The target is an EVE domain-containing protein, and the sequence here may be just one domain of it.

Target sequence: MSFWLAKTEPNTFSYADLERLKKDMWDGVRNFTAAKHIKNMQPSDLILIYHSGKERAIVGVAEVTSDPYPDPTSSDSRFVTVDVIPCHRLHRPVTLREIKALPAFANWELVRQSRLSVMPVSESHWQLIMKLSAQP

The binder is a 76-residue minibinder, which starts as: SRLARLEAALANGSEFVEESEEFDPSTLSLEELAALLRSMERLANRYEDEDPAIARRIERAYLRFRRVYRELRARQ

Predicted starting complex, target first:
Amino acid sequence: MSFWLAKTEPNTFSYADLERLKKDMWDGVRNFTAAKHIKNMQPSDLILIYHSGKERAIVGVAEVTSDPYPDPTSSDSRFVTVDVIPCHRLHRPVTLREIKALPAFANWELVRQSRLSVMPVSESHWQLIMKLSAQP
Amino acid sequence: SRLARLEAALANGSEFVEESEEFDPSTLSLEELAALLRSMERLANRYEDEDPAIARRIERAYLRFRRVYRELRARQ
Repeated sequence: MSFWLAKTEPNTFSYADLERLKKDMWDGVRNFTAAKHIKNMQPSDLILIYHSGKERAIVGVAEVTSDPYPDPTSSDSRFVTVDVIPCHRLHRPVTLREIKALPAFANWELVRQSRLSVMPVSESHWQLIMKLSAQP
Repeated sequence: SRLARLEAALANGSEFVEESEEFDPSTLSLEELAALLRSMERLANRYEDEDPAIARRIERAYLRFRRVYRELRARQ
């Protein structure tokens, strides 16, 4: 079981939309590095859902429910997707600002690569994010 | 048909932008809409160097149609 983070612009598709739909395809990834990360996903992996735009925060957890497959909305078969279901919201959002303030995250792609939309999350980063979420 | 007219407009980016604004993608099957989305992406890429403003308008239509695709799929 591996941990990931995926970005979405909430006016286009939010965690609340995923909750309402109960399942969805994580389509629309068009960066080759992000596509490589999706290719490494497998069923039961967990994804932190990050709201970009004005919110810039991790808001909830989703679960991967399929192997990677070609994104049917893409003209280029090198781009892939997975199916996901919502798991739970964080107790509170964990903002990019507070993540950037902690040295433990300094080398994490969320901090270093602002244009990357899918990235791995180490077990230690996952645990720290969950601890931050549990605090007011 | 309205789909056939929209598909014919894929020959010209300006024409496609205009036709897509009046087209209701929820009338399509998932397979038809996925195929259209693939064609729209190819069209936007073709215009990226020639006319970036048209490419961006095609991309906006693509995103609107993809939202409908997600909604249709979720109802299954």

The site is mostly loop. One side is the target's P72 to S75 stretch, with R30 nearby. The other holds the target's acidic D24 and D27, with M25 between them and L21 on an adjoining helix. The binder meets this surface with helices 3 and 4.

All structures and changes in binding described here are computed, and none has been checked by measurement. Each round makes one or more swaps in the working design, meaning the best binder so far.

## Round 1: E41Q, R67L, Y69T

Binding is evaluated for E41Q, R67L and Y69T, which together are predicted to hurt it badly. In the starting binder, E41 on helix 3 forms a salt bridge with target R30 and hydrogen bonds with target S74 and S75. On helix 4, R67 bonds to the backbone of target T12, and Y69 rests against target T73. The variant cannot be placed reliably on the target. Losing the acid's charge or the aromatic ring could each matter, but this round cannot apportion blame.

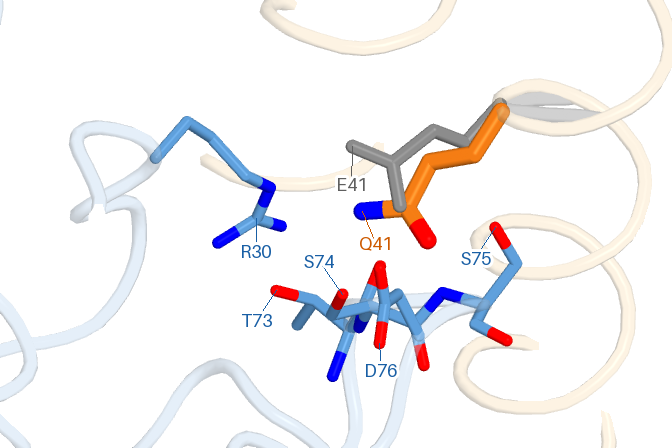
E41Q overlaid on the earlier pose near target R30, S74 and S75, with the old side chain gray, the new one orange and target residues blue. Each close-up shows one of several predicted models, with close polar atoms joined by dashes; only those that persist from model to model count as bonds in the text.

## Round 2: R38N

Given R38N, the model expects diminished binding. R38 on helix 3 hydrogen bonds to the backbone of target P72 and lies along target S74 and S75. Asparagine keeps only the S74 contact, probably for lack of reach. Binder E41 also loses its hydrogen bonds to both serines, and new polar contacts on helix 4 apparently do not compensate.

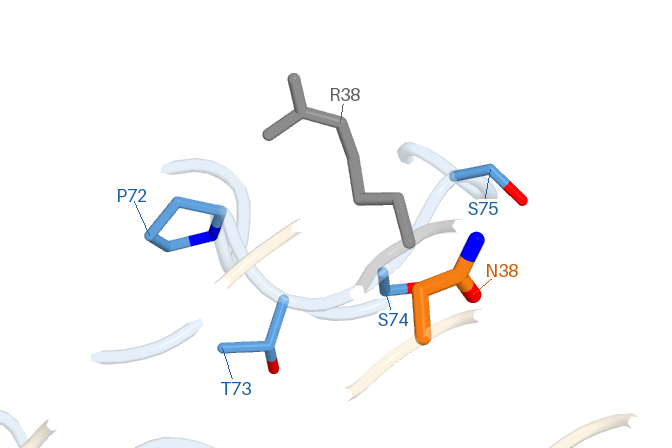
R38N beside target P72, T73, S74 and S75.

## Round 3: E41R

With E41R, predicted binding deteriorates sharply versus the working design. No trustworthy pose emerges, but the chemistry suggests a reason. The carboxylate that pairs with target R30 and accepts hydrogen bonds from the serines becomes a longer, positive side chain, which R30 would tend to repel.

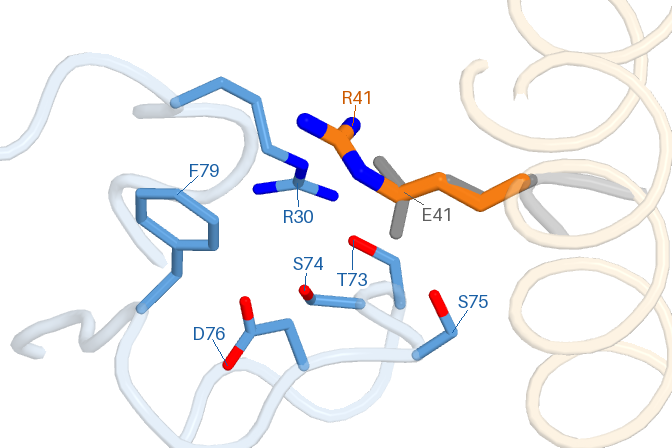
E41R overlaid on the earlier pose, near target R30, S74, S75 and D76.

## Round 4: Y69Q

For Y69Q, predicted affinity is far lower than the working design's. The tyrosine lies against target T73, and the glutamine variant has no dependable placement. I suspect that a flexible amide cannot replace the broad, rigid face of the ring.

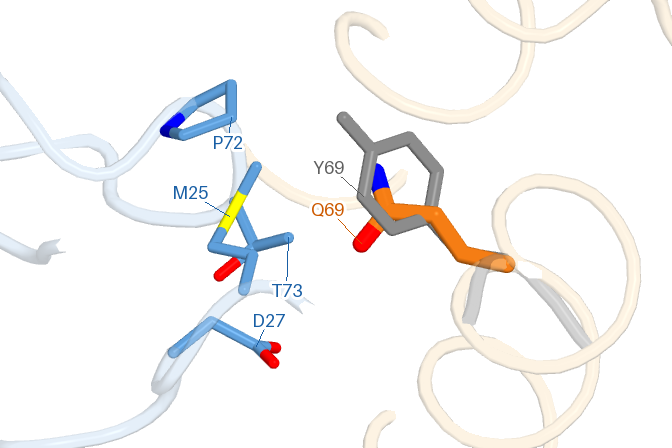
Y69Q overlaid on the earlier pose, with target M25, D27, P72 and T73.

## Round 5: L37Y, E41R, A74L

In the L37Y, E41R and A74L variant, recognition of the target is predicted to be much poorer. Binder L37 normally touches target T73, and binder A74 touches target L21. Both become bulkier, but the pose is too uncertain to show whether they fit. E41R is very damaging alone, so we learn little about its companions.

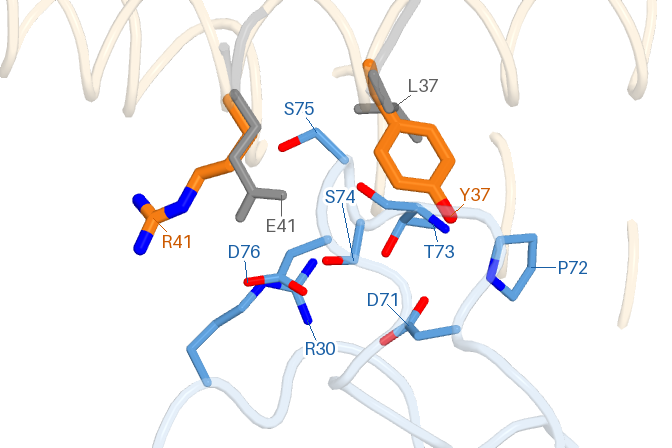
E41R and L37Y overlaid on the earlier pose, near target R30 and the D71 to D76 stretch.

## Round 6: Y62R

Binding is evaluated for Y62R, which is predicted to help it. Y62 on helix 4 hydrogen bonds to target R30 and T73. The arginine gives up those bonds and sits near the like charge of R30, so the local contacts do not explain the gain.

Further along the helix, binder R70 gains a salt bridge with target D24, and binder E71 settles against target L21. Meanwhile, binder R66 leaves target T73, and R70 loses its bond to the backbone of target D27. The helix may be seated better overall, though that is an inference. Y62R is carried forward.

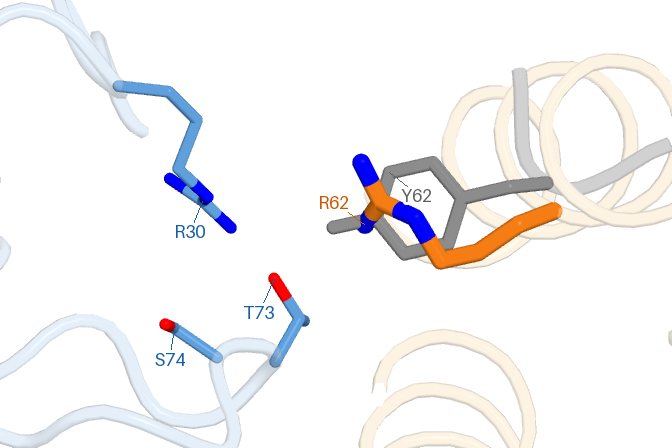
Y62R beside target R30, T73 and S74.

## Round 7: A34Y, R67I, E71W

Given A34Y, R67I and E71W, the model expects greatly diminished binding. In the new working design, A34 on helix 3 only grazes target P72 and T73. Binder R67 bonds to the backbone of target T12 and pairs with target D17, while binder E71 pairs with target R20. The variant finds no convincing pose. It removes two charged partners and may crowd the target's proline, but these effects cannot be separated.

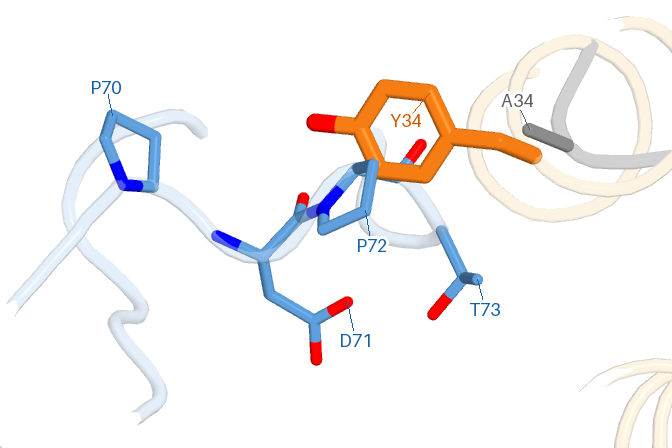
A34Y overlaid on the earlier pose, with target P70, D71, P72 and T73.

## Round 8: R38L

With R38L, modelled binding falls steeply versus the working design. The arginine runs along target T73 to S75 and bonds to the backbone of target P72, whereas the leucine's contacts cannot be assigned reliably. Since a polar and a hydrophobic replacement both fall short, the position probably needs length and a hydrogen bond donor together.

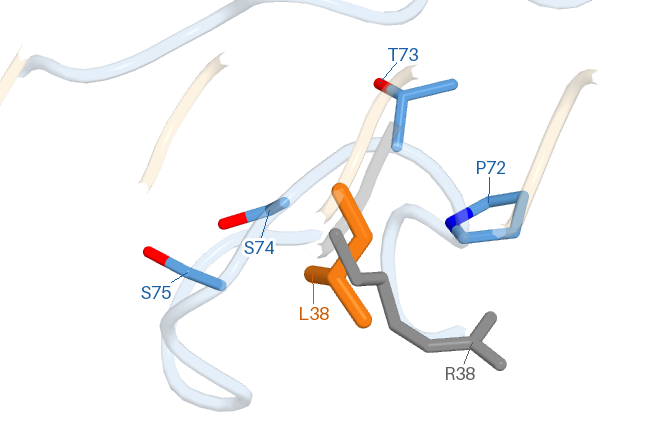
R38L beside the target's P72 to S75 loop.

## Round 9: L36M, R73F, A74S

For the variant with L36M, R73F and A74S, predicted affinity is far higher than the working design's. Near the end of helix 4, R73 touches target M25, hydrogen bonds to target Y69 and forms a salt bridge with target D83. Phenylalanine trades those polar links for packing across target K23, D24, M25 and D83. Methionine is a good partner for an aromatic ring, and even charged residues offer carbon surface to lie against.

Binder S74 touches target L21 just as the alanine does, and binder position 36 has no lasting target contact in either form. Elsewhere, binder A34 and R38 gain packing against target P72, and binder R66 gains a bond to the backbone of target D27, while the binder's R67 salt bridge and E71 packing are lost. This round alone cannot divide the credit, and all three swaps join the working design.

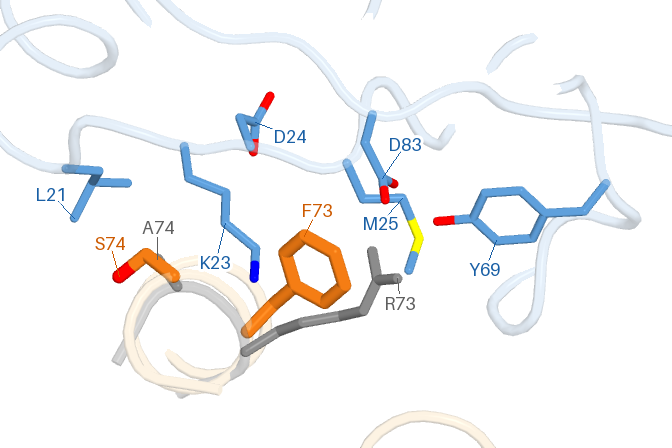
R73F and A74S among target L21, K23, D24, M25, Y69 and D83.

## Round 10: Y69L, R70L, E71W

In the Y69L, R70L and E71W variant, computed recognition is much poorer. In the working design, Y69 covers target M25 and T73, and R70 lies against target F13 while bridging target D24 and D27. Binder E71 hardly reaches the target. There is no reliable pose to inspect, but leucine can supply neither the ring nor the charge, and either loss could be costly.

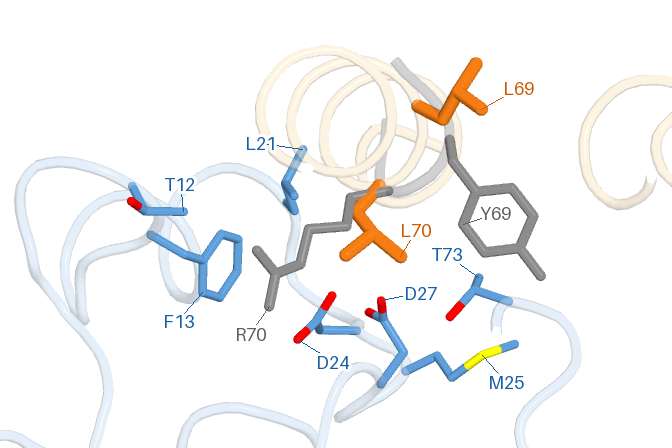
R70L and Y69L overlaid on the earlier pose, near target F13, D24, M25, D27 and T73.

## Round 11: F73R

Binding is evaluated for the reversal F73R, which is predicted to hurt it. The arginine keeps contact with target M25 and pairs with target D24, but the ring's wider packing disappears. So do binder A34's contact with target P72 and the bond from binder Q76's backbone to target K23. With binder M36 and S74 still present, this isolates a contribution from phenylalanine and suggests that covering this patch is worth more than a salt bridge.

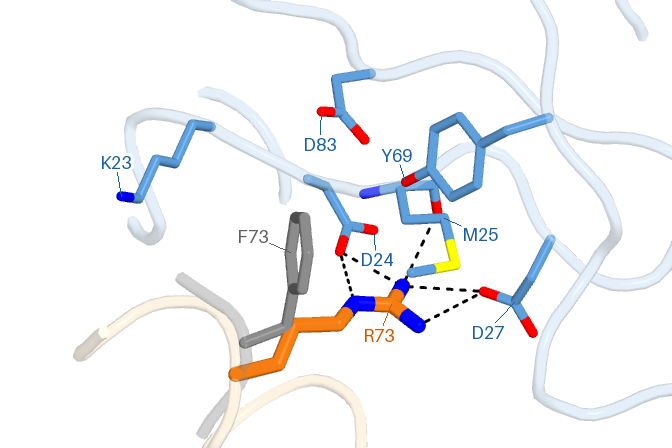
F73R among target K23, D24, M25 and D83.

## Round 12: L37H, R66I, E71V

Given L37H, R66I and E71V, the model expects much weaker binding. The histidine still touches target T73, and the valine gains packing against target L21. The isoleucine, however, only brushes target D27, where R66 makes both a salt bridge and a backbone hydrogen bond. Helix 3 also loses contacts with target P72 and S75. The missing charge pair is a plausible cause, although R66I is not tested alone.

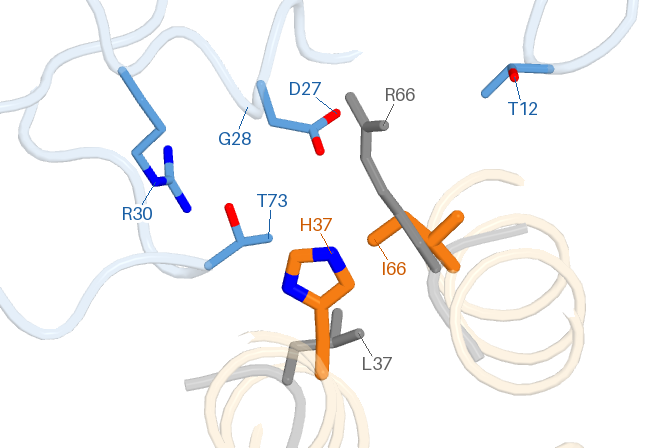
R66I and L37H with target D27, G28, R30 and T73.

## Round 13: A34D

With A34D, predicted binding deteriorates severely versus the working design. The alanine's methyl group sits against target P72, and the aspartate variant cannot be positioned with confidence. A carboxylate there would probably have to shed water beside a proline ring that offers it no hydrogen bond.

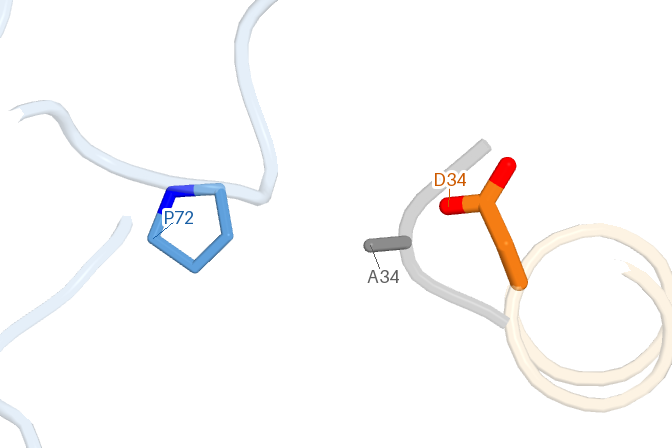
A34D beside target P72.

## Round 14: R42H, R66Y, R70N

For the variant with R42H, R66Y and R70N, computed affinity is far lower than the working design's. Binder R42 normally leans on target S75, R66 pairs with target D27, and R70 pairs with both target D24 and D27. The new contacts are uncertain, but stripping both arginines from that acidic patch is a reasonable explanation.

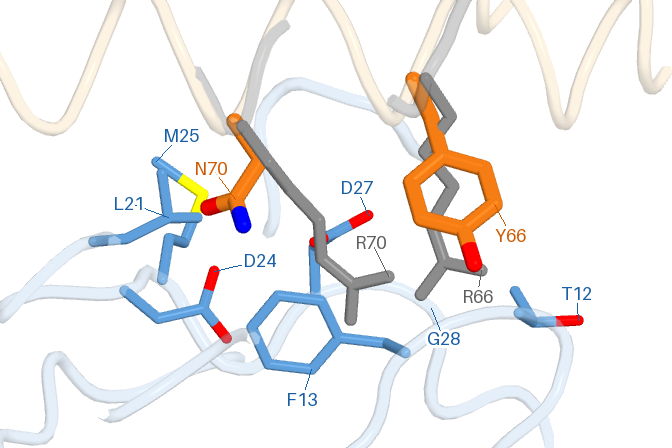
R70N and R66Y overlaid on the earlier pose, near target F13, D24 and D27.

## Round 15: S1D, L63R, F73R

In the S1D, L63R and F73R variant, recognition is predicted to be poorer. Neither D1 nor R63 of the binder holds a steady contact with the target. Binder R73 touches target M25 and bonds to target Y69 and D83, but it also approaches the positive charge of target K23. The result resembles F73R alone, so losing the ring may be enough to account for it.

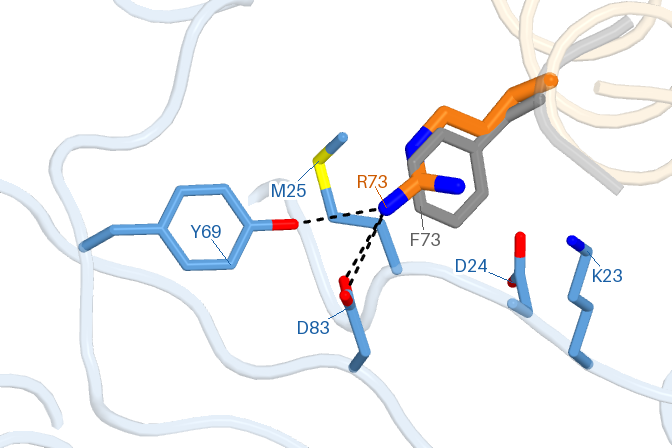
F73R with target K23, D24, M25, Y69 and D83.

## Round 16: L63Q

Binding is evaluated for L63Q, which is predicted to hurt it greatly. L63 on helix 4 only skims target T12, the glutamine makes no steady contact, and binder R70 even gains packing against target D24. The contacts do not explain the loss. Nor does a simple need for hydrophobicity, since the previous variant carries arginine here and suffers less.

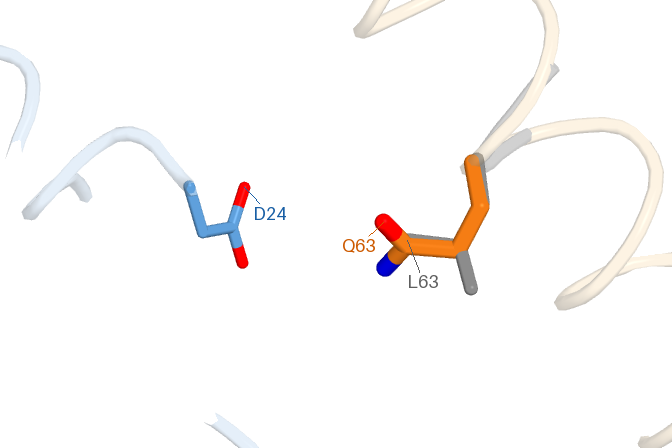
L63Q with target D24, the old binder overlaid on the new pose.

## Round 17: R70V, E71H, Q76F

Given R70V, E71H and Q76F, the model expects strongly diminished binding. Valine cannot reproduce R70's salt bridges with target D24 and D27. Binder E71 is marginal to the interface, and the terminal Q76 bonds to target K23 through its own backbone. Without a credible pose the cause stays open, though every variant that replaces R70 fares very badly.

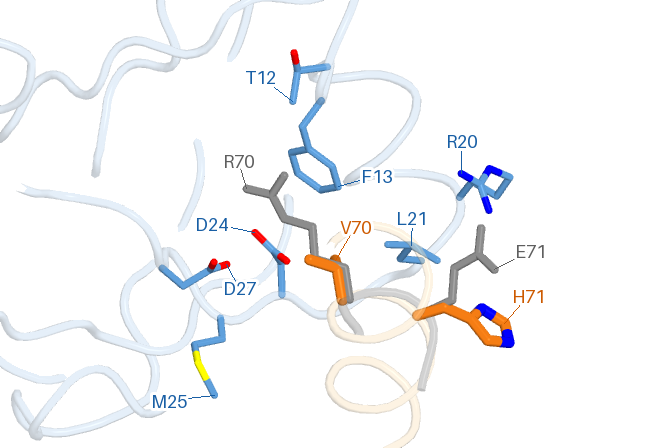
R70V and E71H overlaid on the earlier pose, near target F13, R20, L21, D24 and D27.

## The resulting design

The best design is the one from round 9, which carries L36M, Y62R, R73F and A74S. It has a confidently modelled interface and is predicted to bind far better than the start.

Final sequence: SRLARLEAALANGSEFVEESEEFDPSTLSLEELAAMLRSMERLANRYEDEDPAIARRIERARLRFRRVYRELFSRQ

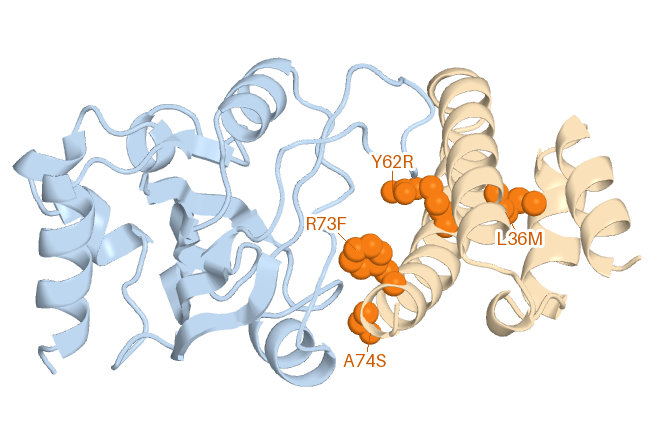
The final complex, with the target pale blue, the binder pale orange and side chains that differ from the start as orange spheres.

On helix 3, the predictions favor a close fit to the target's P72 to S75 loop. That means a long hydrogen bond donor at binder position 38 and an acid at 41 to meet target R30 and S75. They favor keeping the small A34 against the proline, and argue against an acid at 34, a shorter side chain at 38 or a positive charge at 41.

On helix 4, they favor aromatic rings at binder positions 69 and 73 around target M25, each supported by a single swap. They also favor arginines at 66 and 70 facing the target's D24 and D27 patch, though that evidence comes only from combined swaps. Arginine is preferred to tyrosine at 62, and leucine to glutamine at 63, for reasons the contacts leave unclear, while the separate worth of binder M36 and S74 is unknown. Along this helix, the changes to avoid are polar replacements for the two rings and neutral replacements for the arginines that meet the target's acids.